A nanobody and its mutants against a RelE family toxin

The target is the RelE family toxin component of a toxin-antitoxin system from Lactobacillaceae.

Target sequence, which may be one domain of the protein: MEVNFYQAGCKNFFKKHVQQTDLIKSRITAAIDQERLTGMSKVKLASRHRVNGCPVYEFRLNLGKIGSARLAFTVANEQATVYFISSKLQKSSFSHDVERIIEKIC

Starting nanobody, numbered sequentially along the chain: QLQLVESGGGLVQAGGSMRLSCAASGSIIYSVMGWHRQAPGKQRELVAAILSGGTAYDDSVKGRFTISRDNTKNTVYLQMNSLKVEDTAVYYCARLVFNSSGPRRYWGQGTQVTVSS

The predicted pose of the binder on its target:
Amino acid sequence: MEVNFYQAGCKNFFKKHVQQTDLIKSRITAAIDQERLTGMSKVKLASRHRVNGCPVYEFRLNLGKIGSARLAFTVANEQATVYFISSKLQKSSFSHDVERIIEKIC
Amino acid sequence: QLQLVESGGGLVQAGGSMRLSCAASGSIIYSVMGWHRQAPGKQRELVAAILSGGTAYDDSVKGRFTISRDNTKNTVYLQMNSLKVEDTAVYYCARLVFNSSGPRRYWGQGTQVTVSS
């Protein structure tokens, strides 16, 4: 599926991993597709708030030598949009940051 | 509205094989398609799912069942080998859609598979 990355929420993460950007995007795409196959049944919500009416999902992704990251995203019409990526793995800190990003969408 | 019609079910002896088909009334090329099953008194459970980039299987059927699809015929298949009595269930074809309400499945009518010992 096509995966889009919201610049304001993702740019800081990708600046830290410039040389691995294509690998990371490929792994995110594969991980989202894997969760789609099962209907997001094991995926938690990042926030009670929605983006354009869509639920915001989140999960943690192991990126091997890069480490782990947590991402927040929506899925609609065979497209996904990642609104936030962070190396911060604590759920409460992550959710707070996601809500700040979502509130600034206009 | 996309319609799903299952066929190929029936009675089979344990250890045998059976192939289920699911004909869709429209294109399935970009859809997540799957097979679910419901045994008597049990909840409907995922058996296998497929999209253009991969497949997923329930652990109980890995190595025995294979999901596949033919996008030109808008048809999804489930090849079931080494069947066990525990595989007895109604098998449903499903199309998975993601929208503003989250994930939603649209179901076929189902086909009965009965595995006798």

All structures here are computed rather than measured, as is every verdict on whether a change strengthens binding, weakens it or leaves it alone.

The first mutant, R105L, is predicted to diminish binding. In the starting nanobody, Arg105 of CDR3 hydrogen bonds to the backbone of target Thr38. A leucine side chain has no polar group to make that bond, which probably explains the loss, although the model cannot place the mutant reliably on the target. The starting sequence remains the working design.

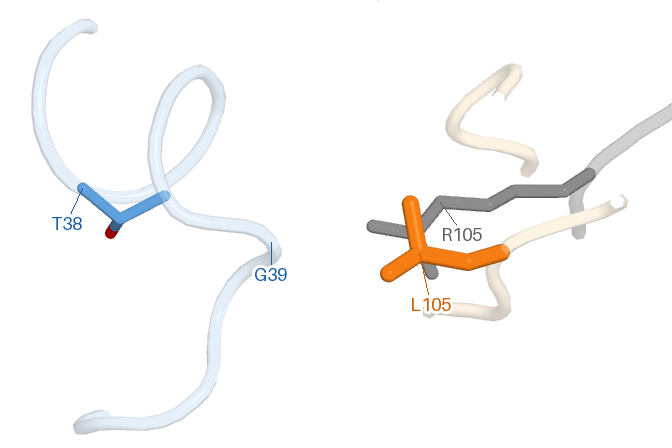
R105L near target Thr38 and Gly39, with the old side chain in gray, the new one in orange and target residues in blue. The close-ups each come from a single predicted structure, whose polar contacts are dashed; a bond that most other predictions lack is treated as absent in the text.

Y30K/G102L is expected to be a much weaker binder. Binder Tyr30 in CDR1 rests against target Glu78, while Gly102 in CDR3 just grazes target Pro55 and Tyr57. Lysine might seem a natural partner for the glutamate, but no dependable complex emerges to show such a pair, and either change could be responsible.

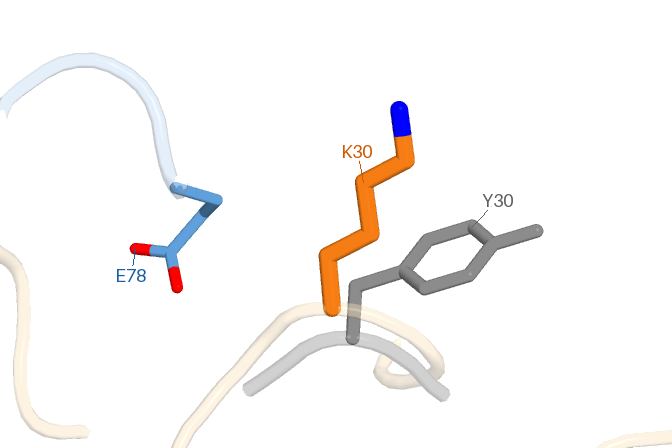
The Y30K change beside target Glu78.

By the model, S31R/F98D is far less likely to bind. Binder Ser31 in CDR1 has no consistent partner, whereas Phe98 in CDR3 lies against target Arg36, Gly39, Met40 and Val75. Aspartate would replace that broad nonpolar contact with a charge that is costly to bury. It is the likelier culprit, but the changes come together and the mutant's placement is uncertain.

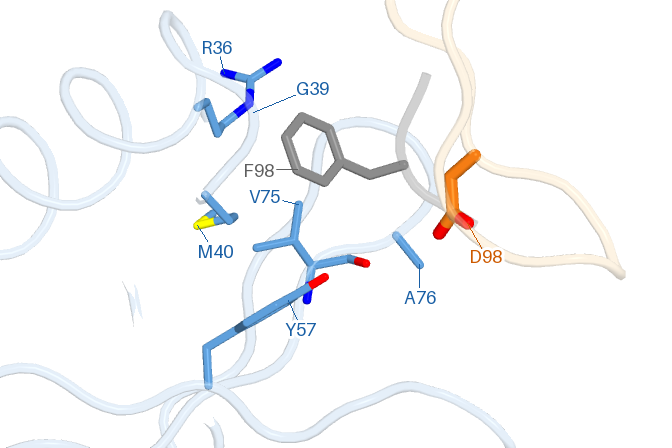
F98D laid onto the earlier design's pose, among target Arg36, Gly39, Met40 and Val75.

F98W is predicted to diminish binding sharply. Tryptophan keeps the position aromatic, yet the model finds no convincing bound arrangement. Its double ring may be too large for the space phenylalanine occupies beside target Met40 and Val75.

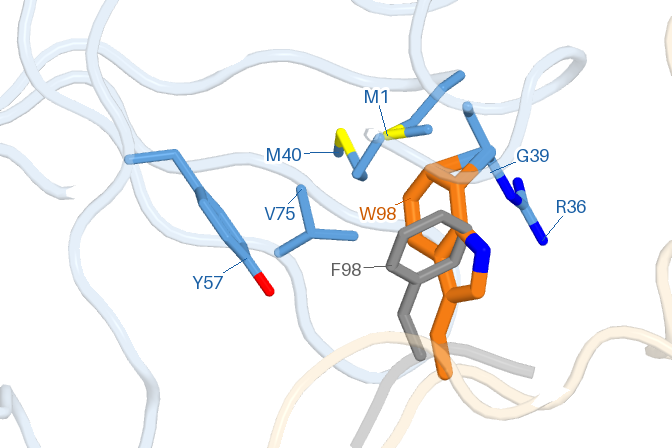
F98W with target Arg36, Gly39, Met40, Tyr57 and Val75.

With A56V, the nanobody is expected to be a weaker binder. Ala56 in CDR2 touches target Leu37, so a larger hydrophobic residue looks reasonable. Valine, however, branches right next to the backbone, where there may be little room. With no trustworthy structure of the mutant, this remains a guess.

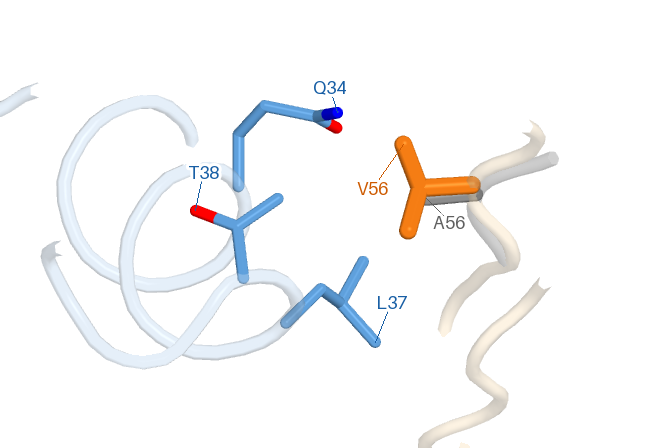
A56V near target Gln34, Leu37 and Thr38.

F98M makes the nanobody less likely to bind, by the model, though the drop is smaller than with tryptophan. Again no bound position is well defined. Flexible methionine might adapt to the surface around target Met40 and Val75, while lacking the flat, rigid face that phenylalanine offers it.

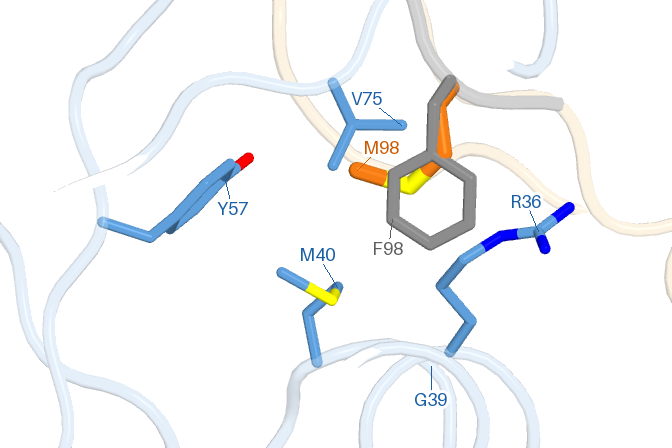
F98M among target Arg36, Gly39, Met40 and Val75.

G102I is predicted to diminish binding greatly. Binder Gly102 only brushes target Pro55 and Tyr57, and isoleucine leaves the complex unresolved. Glycine may be needed for its small size or for the backbone angles it allows CDR3. This also suggests that G102L could have sufficed to harm the earlier double mutant.

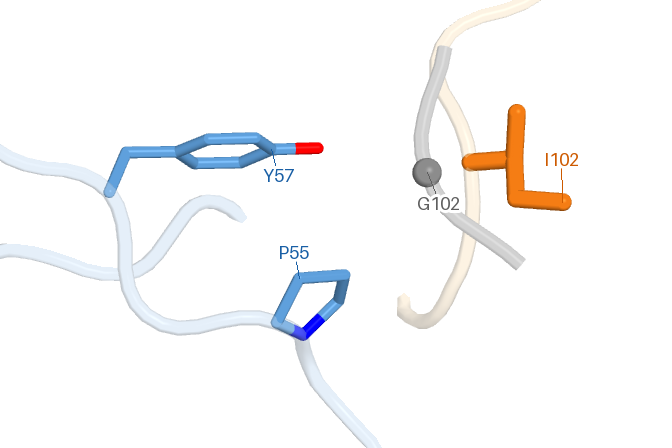
G102I beside target Pro55 and Tyr57.

S31K/L51P is expected to be a far weaker binder. Leu51 in CDR2 contacts target Asp33, Arg36 and Leu37. Proline would shorten its reach and constrain the backbone, while lysine adds charge at a binder position that had no regular contact. The model offers no reliable complex, and the two effects cannot be separated.

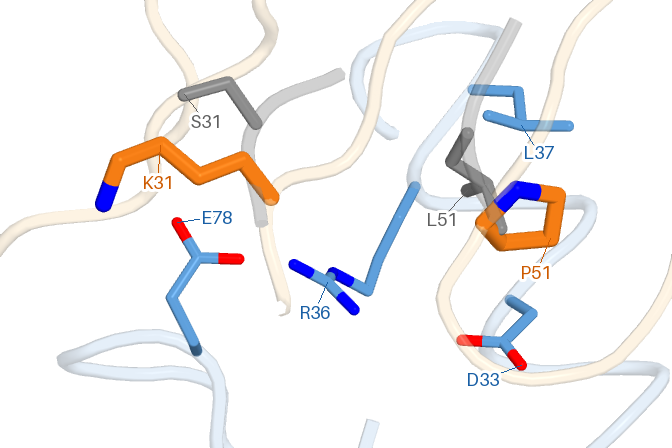
L51P and S31K with target Asp33, Arg36, Leu37 and Glu78.

For F98L, the model says binding is much less likely. Leucine is hydrophobic, but it is shorter than phenylalanine and branched, and the mutant settles into no clear binding position. Taken with methionine and tryptophan, this suggests that the patch around target Met40 and Val75 selects for shape as well as hydrophobicity.

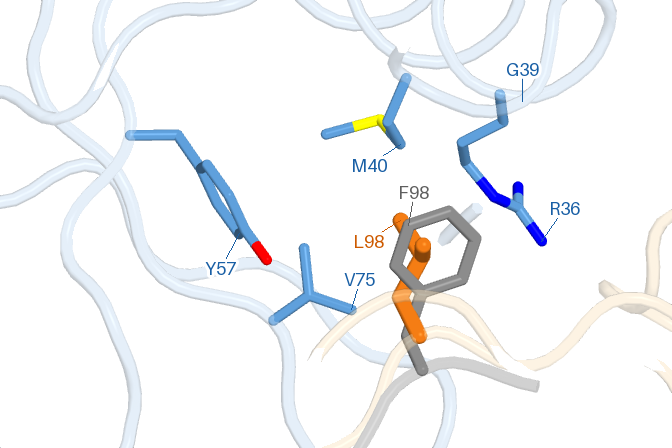
F98L with target Arg36, Gly39, Met40 and Val75.

G54L is predicted to boost binding greatly. Gly54 in CDR2 makes only glancing contact with target Leu37, whereas leucine lies against both Leu37 and Asp33 on the target's helix. The new side chain probably covers surface that glycine left open. Two lightly contacting glycines, 54 and 102, thus respond in opposite ways to added bulk. G54L joins the working design.

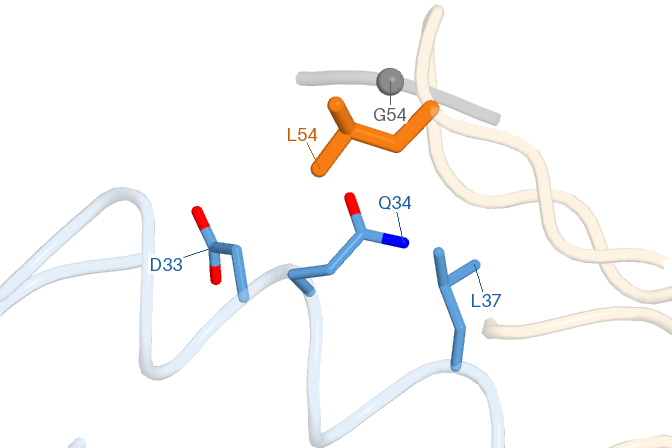
G54L beside target Asp33, Gln34 and Leu37.

On this background, L96I is expected to give a weaker binder. Leu96 in CDR3 skims target Arg36, Leu37, Thr38 and Gly39, and isoleucine no longer reaches Thr38. Further along the loop, binder Ser100 trades a backbone-to-backbone hydrogen bond with target Cys54 for a bond to target Arg50. Moving the side chain's branch point may therefore shift CDR3. Leu96 stays.

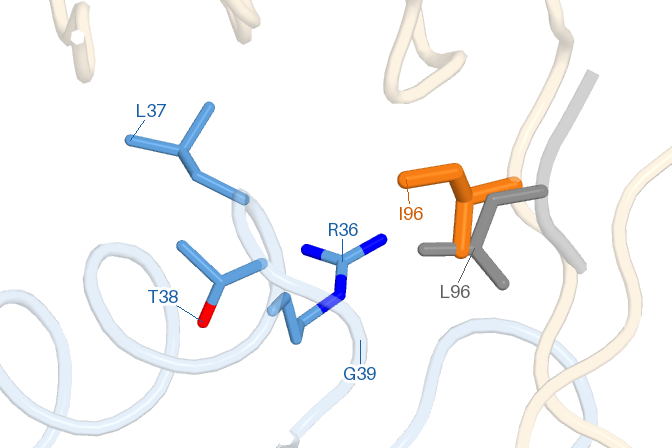
L96I near target Arg36, Leu37, Thr38 and Gly39.

F98Y is more likely to bind, by the model. Tyrosine keeps the ring's contacts with target Arg36, Gly39, Met40 and Val75, along with the main-chain hydrogen bond to target Asn77. Its hydroxyl adds hydrogen bonds to the backbone of Arg36 and Gly39. The gain plausibly comes from preserving a ring that fits while giving nearby backbone groups a partner. The working design becomes G54L/F98Y.

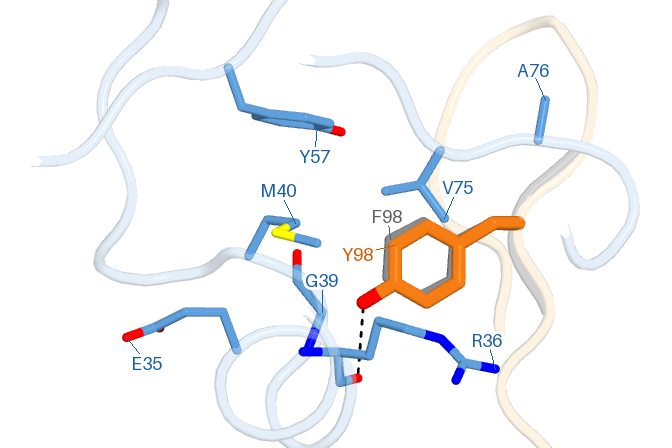
F98Y among target Glu35, Arg36, Gly39, Met40 and Val75.

The pair A56Y/N99I is predicted to boost binding. Where binder Ala56 met only target Leu37, tyrosine also reaches Thr38 and Lys42. In CDR3, Ile99 keeps asparagine's faint contacts with target Val75, Ala76 and Asn77 and loses the one with Cys54. Tyrosine, which unlike valine carries its bulk away from the backbone, offers the more visible explanation, but neither change is tested alone. Both are carried forward, giving G54L/A56Y/F98Y/N99I.

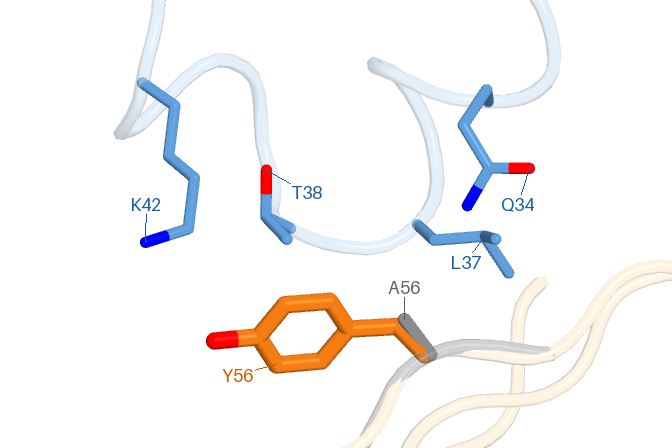
The A56Y change with target Gln34, Leu37, Thr38 and Lys42.

L96H is expected to be a much weaker binder. Binder Leu96 sits against target Gly39, while histidine instead hydrogen bonds to the backbone of target Leu37. Meanwhile binder Leu51 slips from target Leu37 to Asp33, and Tyr98 loses a hydrogen bond that it makes to the backbone of target Met40 in the working design. The new polar contact apparently cannot repay the disturbance around it, and the change is dropped.

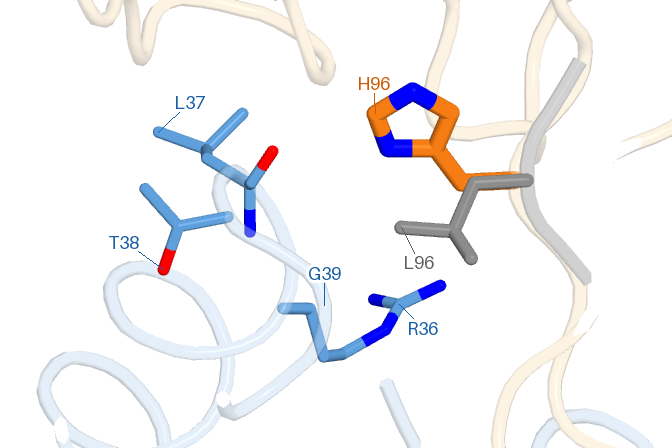
L96H beside target Arg36, Leu37, Thr38 and Gly39.

Y56W leaves predicted binding about the same. Tryptophan retains the contacts with target Leu37 and Thr38 but gives up Lys42, which suggests that either ring can cover this end of the helix and that the lysine contact is dispensable. The working design keeps Tyr56.

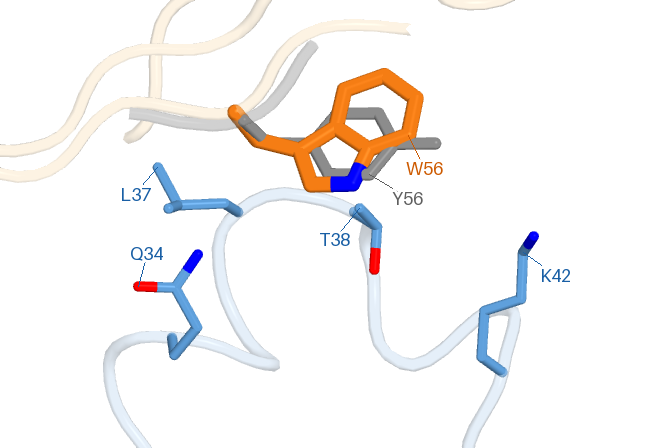
Y56W near target Gln34, Leu37, Thr38 and Lys42.

By the model, L54F is about as likely to bind as the working design. Binder Leu54 now leans on target Asp33, and phenylalanine spreads over Ala30, Asp33, Gln34 and Leu37. The contacts do not explain why the wider footprint brings no benefit. Leu54 is retained.

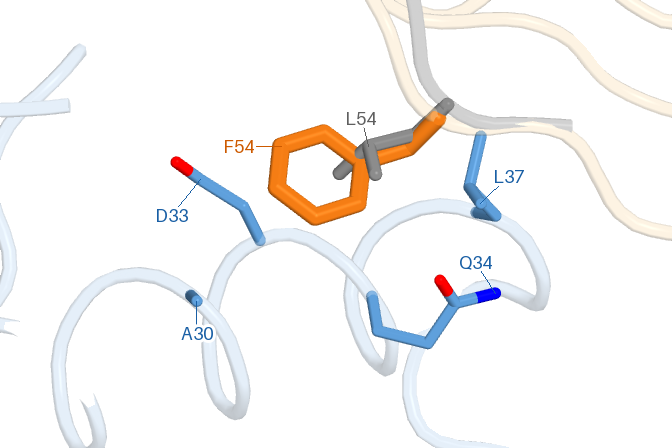
L54F with target Ala30, Asp33, Gln34 and Leu37.

L51K is expected to bind about equally well. Binder Leu51 contacts target Arg36 and Leu37. Lysine stays against Arg36 and forms a salt bridge with target Glu78, but it leaves Leu37 and brings its positive charge close to the arginine's. Binder Val32 also loses touch with Arg36. The gain and the costs seem to cancel, and Leu51 stays.

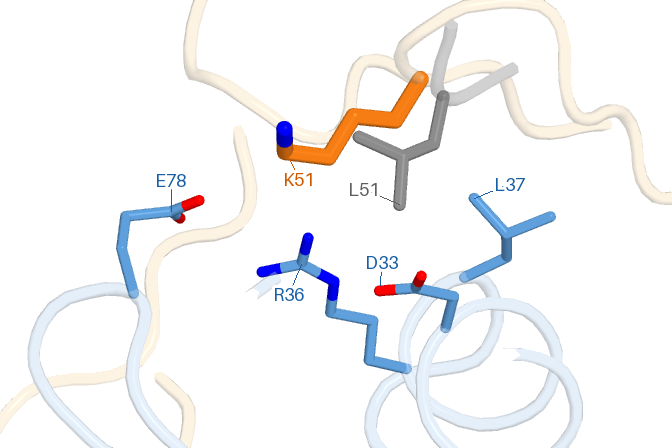
L51K among target Asp33, Arg36, Leu37 and Glu78.

P103R/R105K is predicted to diminish binding severely. In CDR3, Arg103 keeps proline's contact with target Gly39 and adds a hydrogen bond to its backbone, but Lys105 loses arginine's bond to target Thr38 and finds no lasting partner. Binder Tyr98 loses its hold on Gly39, and Tyr56 parts from target Lys42, although Tyr30 gains contact with target Glu78. The result fits the role for Arg105 suggested by R105L, but Arg103 may also compete with Tyr98 for Gly39. Neither change is kept.

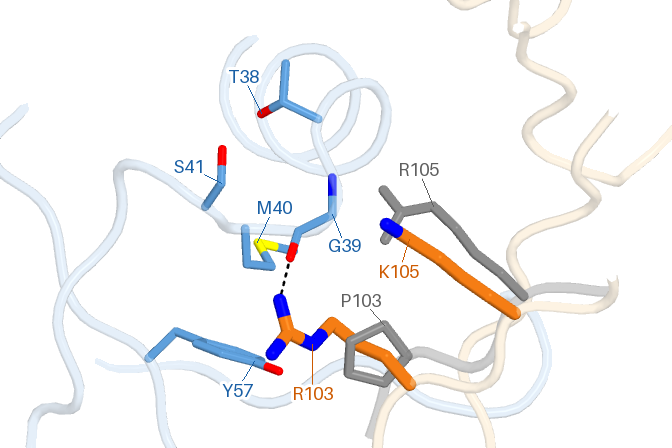
P103R and R105K near target Thr38, Gly39, Met40 and Ser41.

P103F is less likely to bind, according to the model. Phenylalanine meets target Gly39 as proline did, and the differences lie elsewhere. Binder Tyr98 loses its hydrogen bond to target Met40 while its backbone gains bonds to Glu78, binder Ser100 loses its bond with target Cys54, and Leu51 moves from target Leu37 to Asp33. Proline's rigidity may help hold CDR3 in a favorable shape, and Pro103 stays.

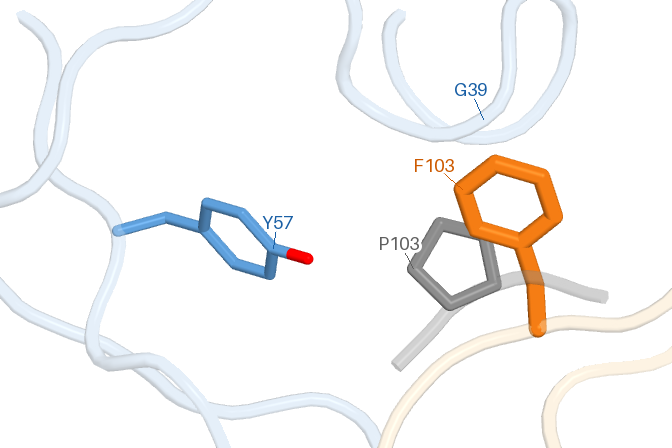
P103F beside target Gly39 and Tyr57.

The best design of the series is G54L/A56Y/F98Y/N99I. It is expected to be a far stronger binder than the starting nanobody, and its interface is modelled with confidence.

Its sequence is: QLQLVESGGGLVQAGGSMRLSCAASGSIIYSVMGWHRQAPGKQRELVAAILSGLTYYDDSVKGRFTISRDNTKNTVYLQMNSLKVEDTAVYYCARLVYISSGPRRYWGQGTQVTVSS

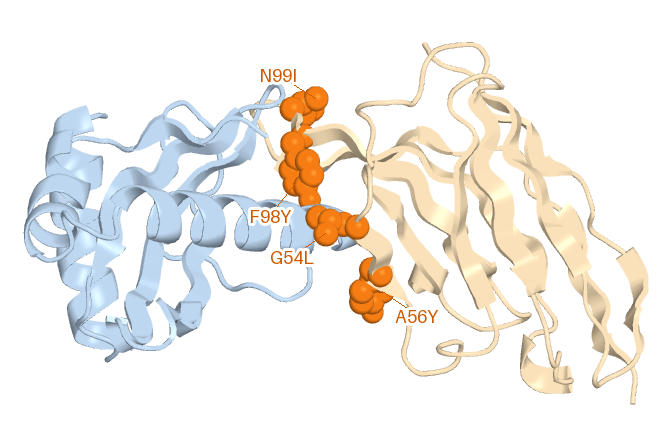
The final complex, with the target in pale blue, the binder in pale orange and the side chains that differ from the start as orange spheres.

The predictions favor a binder that covers the target's helix from Asp33 to Thr38 and hydrogen bonds to the backbone where that helix runs into the loop at Gly39 and Met40. Binder position 98 is central. Tyrosine does best, combining a six-membered ring with a hydroxyl that reaches the backbone. Phenylalanine comes next, while methionine and especially leucine and tryptophan are disfavored, as is the double mutant containing aspartate.

Along the helix, the model favors nonpolar coverage. Binder Val32, Ala49 and Leu51 gather around target Leu37, and framework Leu46 meets Thr38. Position 54 does well with leucine or phenylalanine. Position 56 accepts tyrosine or tryptophan, both tested only alongside Ile99, whereas valine fares worse than alanine. Lysine is tolerated at 51, where it can reach target Glu78, but brings no predicted gain.

In the rest of CDR3, the predictions favor keeping Leu96 and Pro103 against target Gly39, glycine at 102, and Arg105 bonded to target Thr38, with the backbones of Ser100 and Ser101 meeting target Cys54 and Arg50. They argue against isoleucine or histidine at 96, bulky side chains at 102 or 103, and new contacts made at the expense of the loop's existing hydrogen bonds.